The target is a Staphylococcus protein of the staphylococcal accessory regulator family.

Target sequence: MKLEEALIVSNEVRKAIKRKSKLSAFDYYVWSELISIYIEQDSVIYIKSFVEGISQKTKIDKMKVVTSLKKLDYIGFIHKHKSDIDERKVYLSVDKKQYELFKDLSQSVTEQLKKLH

Starting minibinder sequence: MTQKEYEDMLAVLEEAAREEGNPYEGYVEQFKQKNKDEAESHFVLVAAEHPDEVAKYVKEYLAKN

This is the structural model for those sequences.
Amino acid sequence: MKLEEALIVSNEVRKAIKRKSKLSAFDYYVWSELISIYIEQDSVIYIKSFVEGISQKTKIDKMKVVTSLKKLDYIGFIHKHKSDIDERKVYLSVDKKQYELFKDLSQSVTEQLKKLH
Amino acid sequence: MTQKEYEDMLAVLEEAAREEGNPYEGYVEQFKQKNKDEAESHFVLVAAEHPDEVAKYVKEYLAKN
């Protein structure tokens, strides 16, 4: 799409994300990244490793990533758990209902991206 | 997206990275690693997170080109 169209679509995407979930675009990005890793991995996702990975990839401060994860957990879009073996370790999970909620929002975002094509 | 549209979006992100540094340096790196459809979606999400700044750099780019 042209740059002017991308600005219009970006506002519609921002509003769609906010309306359906009260999330920022960055919160949505964090959620989508966690979902992608969760689908691909058959192992535990530790919060420290995930936060470090996002921060290195985006150059965004780790505390902004942590804040997004706290918000996602509080609203029930993901789960945070303390490890039974080592209480200093926190891991992340996504259940089937939470995955379906993500798919529904992701479909709405994709529909906004396609309106101007 | 067309090759011109790709180059325009990249140029906007590169100017933002030059002026602001991070997080736009990271956004440029991610944009270049994506296929054209993914890169287009990435630009839209960046603009959604930074609406005023991205709009500013888009307007400046279009005024010069």

All structures and outcomes here are computed rather than measured, so every statement about binding is a prediction.

Problem: The starting design is the first reference. Its V12 rests on target L3, P23 on target I60, and A55 on target L7. What do the substitutions V12Y, P23S and A55Q do together?

Solution: They are predicted to destabilize the complex severely, leaving no reliable binding arrangement. Each makes a small nonpolar contact bulkier or more polar, which may suit these greasy partners poorly.

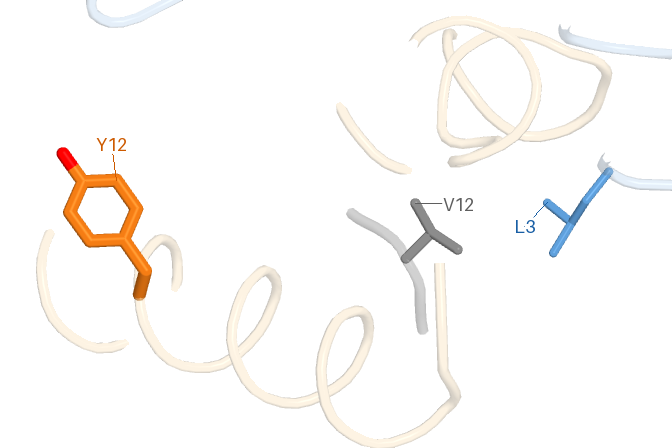
V12Y near target L3, superimposed on the reference pose, with the old side chain gray, the new one orange and target residues blue. The close-ups each come from a single predicted structure, whose polar contacts are dashed; the text counts only contacts that most of the models share.

Problem: Binder E5 lies against target M1 and hydrogen-bonds to its backbone. A55 touches target L7, and V58 touches L3 and L7. How does the trial E5I, A55W, V58F fare?

Solution: The complex is predicted to be strongly destabilized. I5 meets target K2 without the hydrogen bond, W55 stays on L7, and F58 adds E4. Binder D8 and V12 leave L3, and M9 leaves M1, suggesting that the large rings push the first helix away.

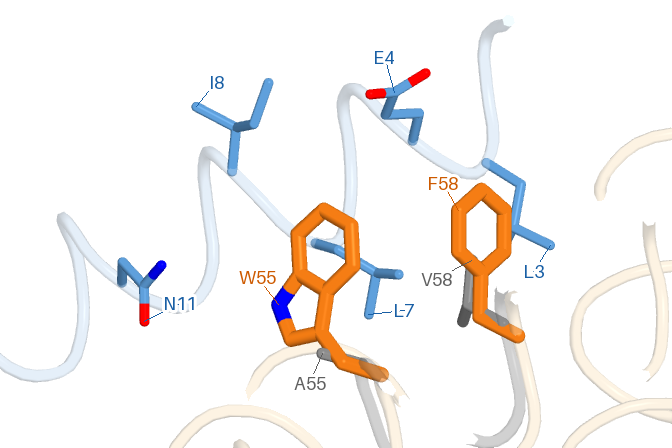
V58F and A55W beside target L3, E4, L7, I8 and N11.

Problem: Binder M9 sits against target M1, and N22 against target K59. What follows from M9F with N22D?

Solution: Predicted stability is essentially unchanged, and the reference stays. F9 spreads across target M1, K2, L3 and A6, D22 remains on K59, and binder L62 loses L3. More contact evidently need not improve a design.

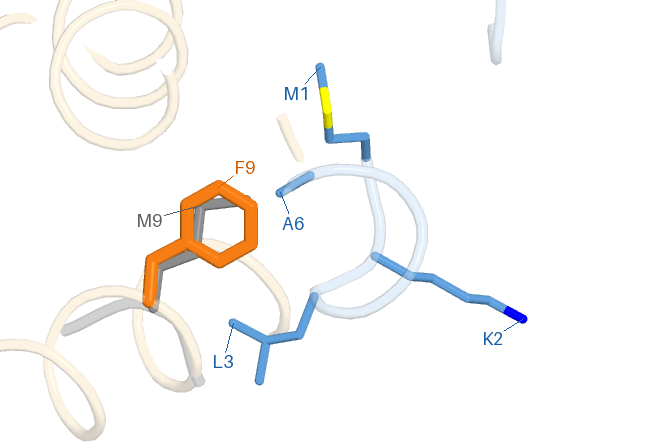
M9F with target M1, K2, L3 and A6.

Problem: Binder E29 only grazes target K59, while Y61 leans on target L3. What is the effect of E29K and Y61W?

Solution: A large destabilization is predicted, and the binder's placement becomes uncertain. A lysine near K59 could be repelled, or tryptophan could crowd L3; this trial cannot separate the two.

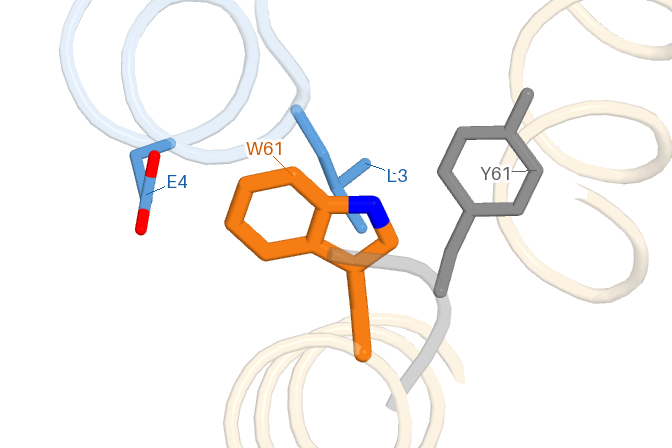
Y61W beside target L3 and E4.

Problem: Binder V44 nestles among target M1, V9, S10, V13 and L113. What happens when V44F accompanies E29R, at the position skimming target K59?

Solution: The pair is predicted to destabilize the complex greatly, with no dependable pose. The hollow around valine may be too small for a ring, though another positive charge near K59 is also suspect.

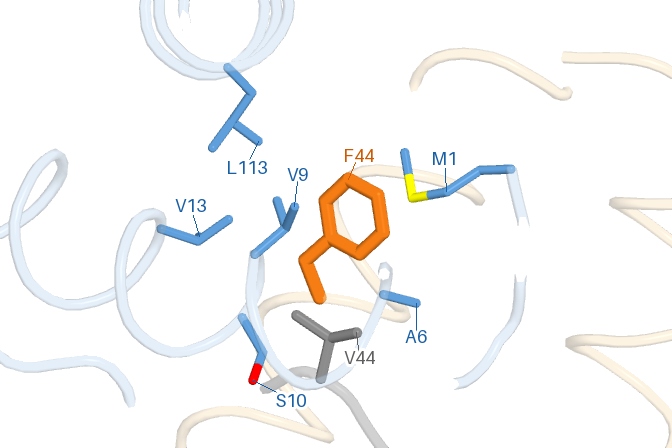
V44F among target M1, A6, V9, S10, V13 and L113.

Problem: Binder E5 and E40 both hydrogen-bond to the target's M1 backbone, and E40 also bonds to H117. N22 touches target K59, and V44 occupies its hollow. How do E5N, N22W, E40R and V44L perform?

Solution: Predicted stability falls sharply, and no convincing pose emerges. Leucine is longer than valine and may fit badly, but the charge reversal at position 40 and the other substitutions cloud the cause.

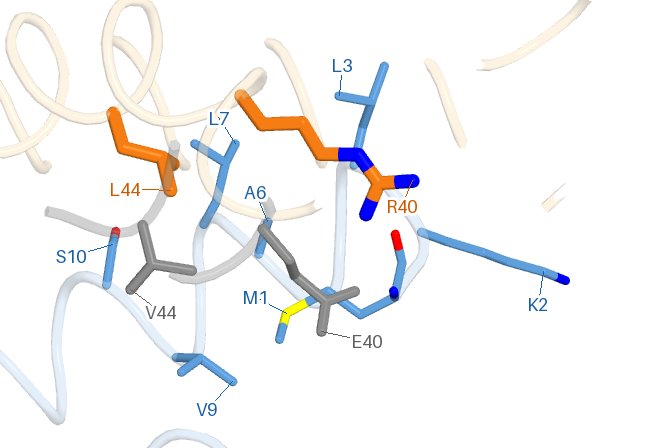
V44L and E40R near target M1, L3, A6, V9 and S10, superimposed on the reference pose.

Problem: Binder E40 links target M1 and H117, V44 lies by target V9 and V13, and A55 meets target L7. What comes of E40I, V44Y and A55I?

Solution: This combination is also predicted to destabilize the complex heavily, and the model cannot place the binder reliably. Crowding is plausible, since positions 44 and 55 both grow, as in earlier unfavorable trials.

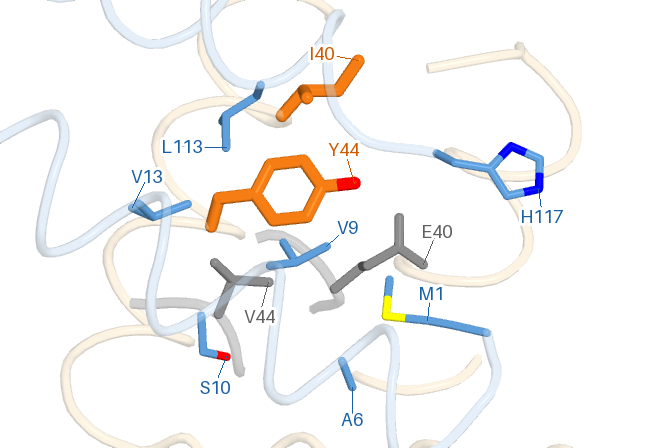
V44Y and E40I with target M1, V9, S10, V13, L113 and H117.

Problem: Binder A47 lightly brushes target S10, while E5 and E40 hold the target's M1 backbone. What do E5D, E40M and A47F bring?

Solution: They are predicted to leave the complex far less stable, without a trustworthy pose. Phenylalanine may lack room where alanine faces the target helix, although no substitution is tested alone.

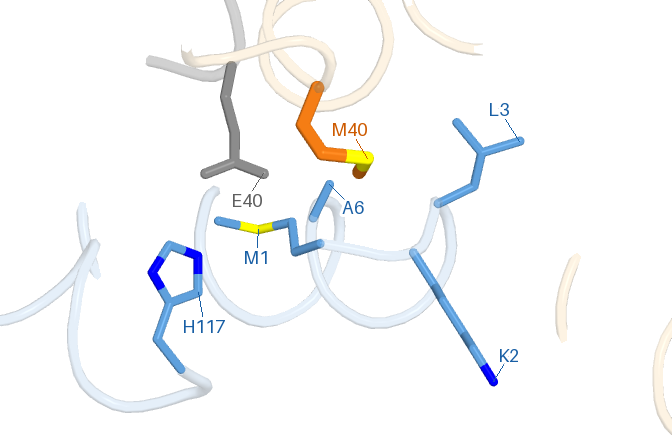
E40M near target M1, K2, L3, A6 and H117, superimposed on the reference pose.

Problem: Binder H42 has no consistent target partner, whereas E40 hydrogen-bonds to target M1 and H117. What is the result of E40L with H42F?

Solution: The pair is predicted to stabilize the complex and becomes the reference. L40 exchanges its hydrogen bonds for contact with target L116, and F42 still has no regular partner. Binder E5 and M9 move from target M1 to K2, with M9 also reaching L3. Leucine may suit the nonpolar surroundings, but the contacts do not settle which substitution helps.

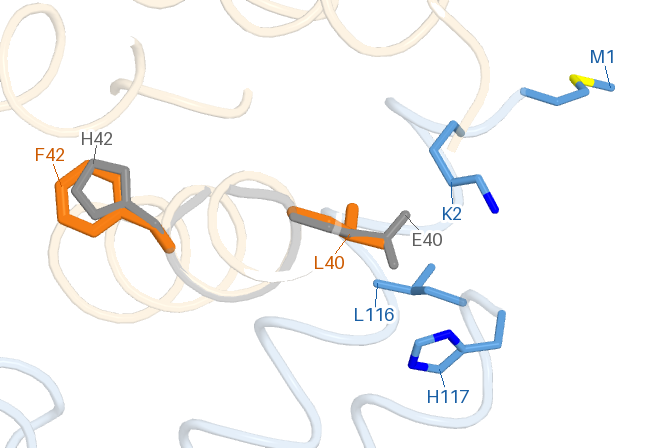
E40L and H42F with target M1, K2, L116 and H117.

Problem: Binder E5 now touches target K2. Q30 hydrogen-bonds to target Y29 and lies against K57 and T58, while S41 scarcely reaches target L113. How do E5D, Q30M and S41I change things?

Solution: Further stabilization is predicted, so all three are carried forward. The binder shifts, and D5 hydrogen-bonds to the target's M1 backbone. M30 settles against target F26, Y29, T58 and I60, and I41 against Y28, S106 and V109. Binder Q33 gains bonds to Y29 and the K57 backbone, while N22 and P23 lose their contacts. Covering aromatic and aliphatic surface with nonpolar side chains probably drives the gain.

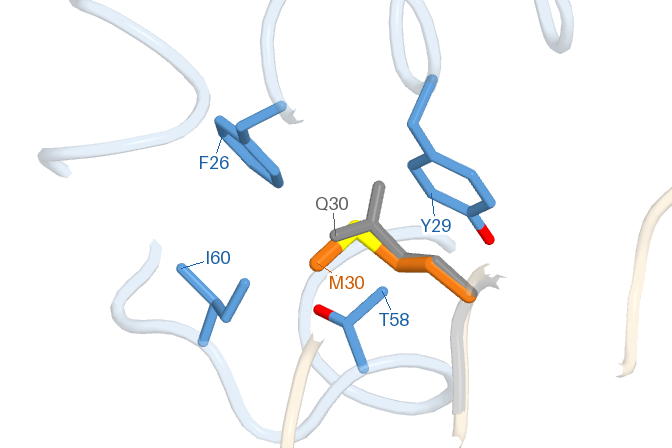
Q30M with target F26, Y29, T58 and I60, the earlier binder superimposed on the variant's pose.

Problem: In this reference, D5 bonds to target M1 and L40 rests on target L113. What do D5E and L40F do?

Solution: The complex is predicted to be about as stable as before, so neither is kept. E5 gives up the hydrogen bond and meets target K2, while F40 reaches K2, A6, V109 and L113. Either both are nearly neutral or their effects cancel.

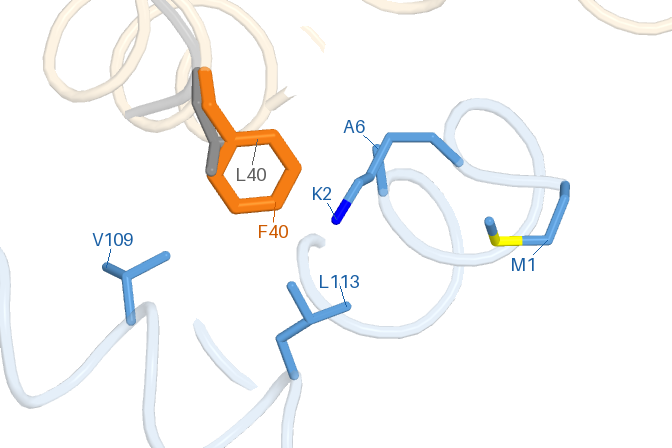
L40F among target M1, K2, A6, V109 and L113.

Problem: Binder Q33 hydrogen-bonds to target Y29 and K57. K34 touches target Y29, bonds to S32 and forms a salt bridge with E33. E38 skims target Y28, S32 and F102, and V46 skims A25. What follows from Q33S, K34M, E38K and V46F?

Solution: Together they are predicted to stabilize the complex, giving a new reference. M34 lies on target Y28 and Y29, and K38 bonds to S32 while touching F102. S33 and F46 make only faint contact. Binder E25 gains a salt bridge with target K64, and Y27 meets A25 and F26. Packing against the aromatic rings may outweigh the lost polar links.

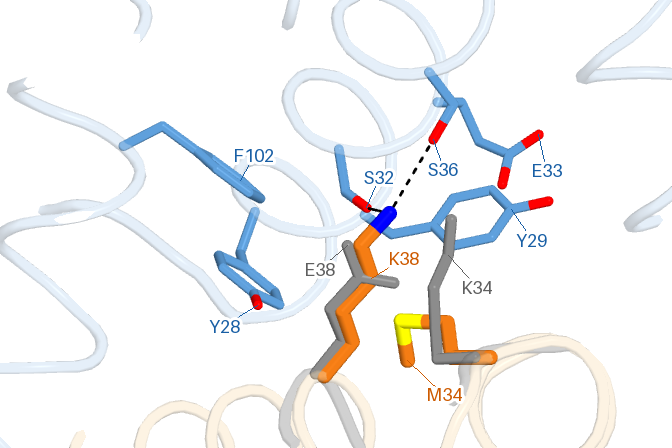
K34M and E38K with target Y28, Y29, S32, E33, S36 and F102.

Problem: Binder M34 covers target Y28 and Y29, E49 touches target S24 and bonds to the A25 backbone, and L62 contacts target L3 and E4. How do M34L, E49H and L62H fare?

Solution: A major destabilization is predicted. L34 retains only Y29, H49 bonds to the L23 backbone instead, and H62 bonds to E4 but leaves L3. The salt bridge to target K64 also goes. The new hydrogen bonds apparently cannot repay the lost packing and charge pairing.

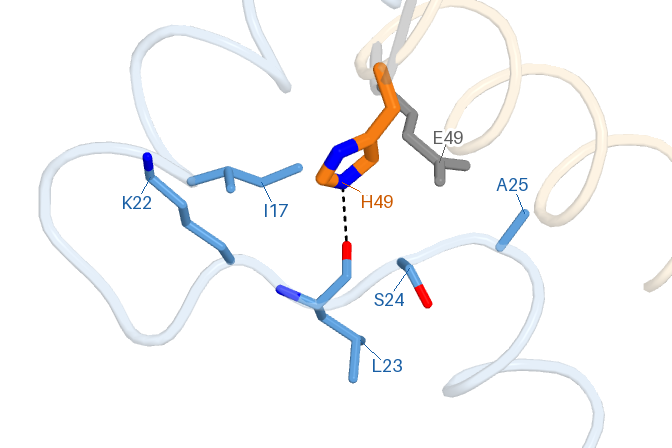
E49H beside target I17, K22, L23, S24 and A25.

Problem: Binder V44 now contacts target M1, V9, S10, V13 and V109. D5 holds target M1, and L62 touches L3 and E4. What is the effect of D5S, V44T and L62S?

Solution: These are predicted to destabilize the complex greatly. S5 keeps the backbone bond, but T44 only brushes its neighbors and S62 has no lasting partner. Threonine resembles valine in shape, so its hydroxyl may be unwelcome in this mostly nonpolar hollow, though lost packing at position 62 could matter too.

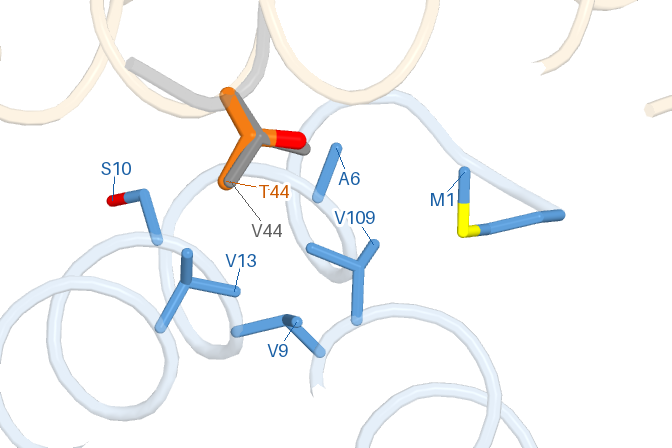
V44T among target M1, A6, V9, S10, V13 and V109.

Problem: One helical turn from V44 and its hollow, binder A48 sits against target S10 and R14. What happens with V44G and A48L?

Solution: Predicted stability drops steeply. G44 offers only a backbone hydrogen bond to S10, and L48 finds no new partners. Binder D8 and F43 lose target L3, and binder D5 approaches the like-charged target E5. Glycine probably leaves the hollow empty and may loosen the helix.

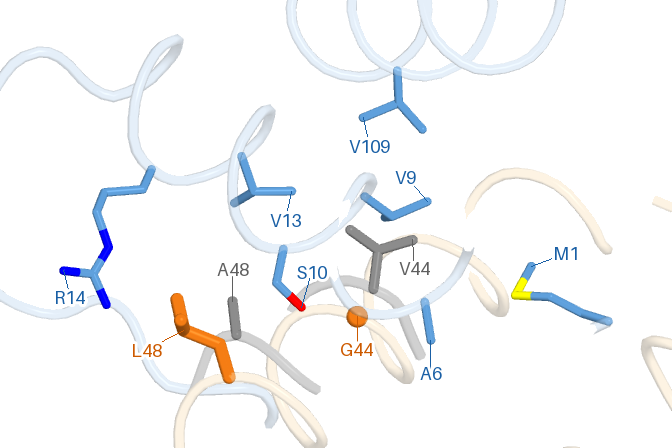
V44G and A48L with target M1, A6, V9, S10, V13, R14 and V109.

Problem: Binder F43 rests on target L3 and A6, L45 on target A25 and Y28, and L62 on target L3 and E4. What do F43L, L45F and L62I produce?

Solution: The complex is predicted to be much less stable. F45 extends to target I17, L23 and L105, but L43 moves to L7, I62 keeps only E4, and binder D5 and M9 release M1. Weaker coverage of the target's N-terminus likely outweighs the added contacts.

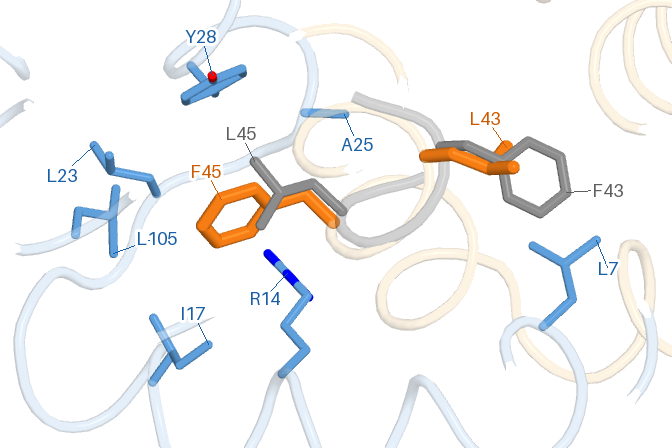
L45F and F43L with target L7, R14, I17, L23, A25, Y28 and L105.

The best design carries E5D, Q30M, Q33S, K34M, E38K, E40L, S41I, H42F and V46F, and is predicted to form a far more stable complex than the start, with a confidently modeled interface.

Final minibinder sequence: MTQKDYEDMLAVLEEAAREEGNPYEGYVEMFKSMNKDKALIFFVLFAAEHPDEVAKYVKEYLAKN

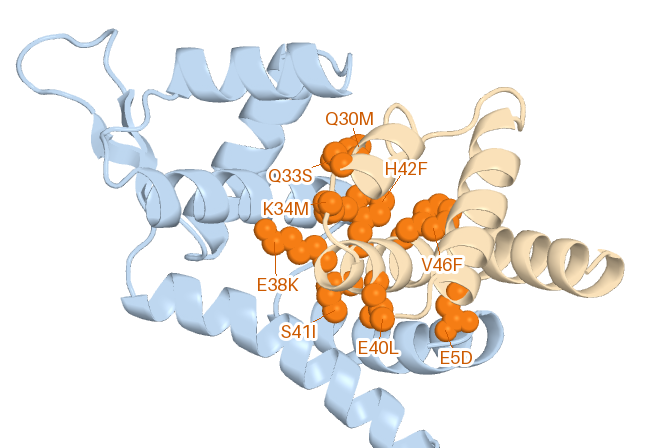
The final complex, with the target pale blue, the binder pale orange and side chains that differ from the start as orange spheres.

Because substitutions come in groups, lessons about single positions are inferences. The predictions favor a compact, nonpolar V44 against target V9, S10 and V13, with a small A48 nearby. They favor keeping target L3 and L7 covered by binder V12, F43, A55, V58, Y61 and L62, with a nonpolar residue such as L40 near M1.

Around target F26, Y28 and Y29, the favored side chains are hydrophobic: flexible M30 and M34, together with I41, F42 and L45. Polar groups complete the modeled interface, with binder D5 and E49 bonding to the target backbone, K38 to S32, and E25 pairing with K64.

The predictions argue against enlarging, shrinking or adding polarity to V44, enlarging A55, or replacing L62, since every trial that does so fares much worse. They also discourage gaining contacts elsewhere at the cost of packing on target L3.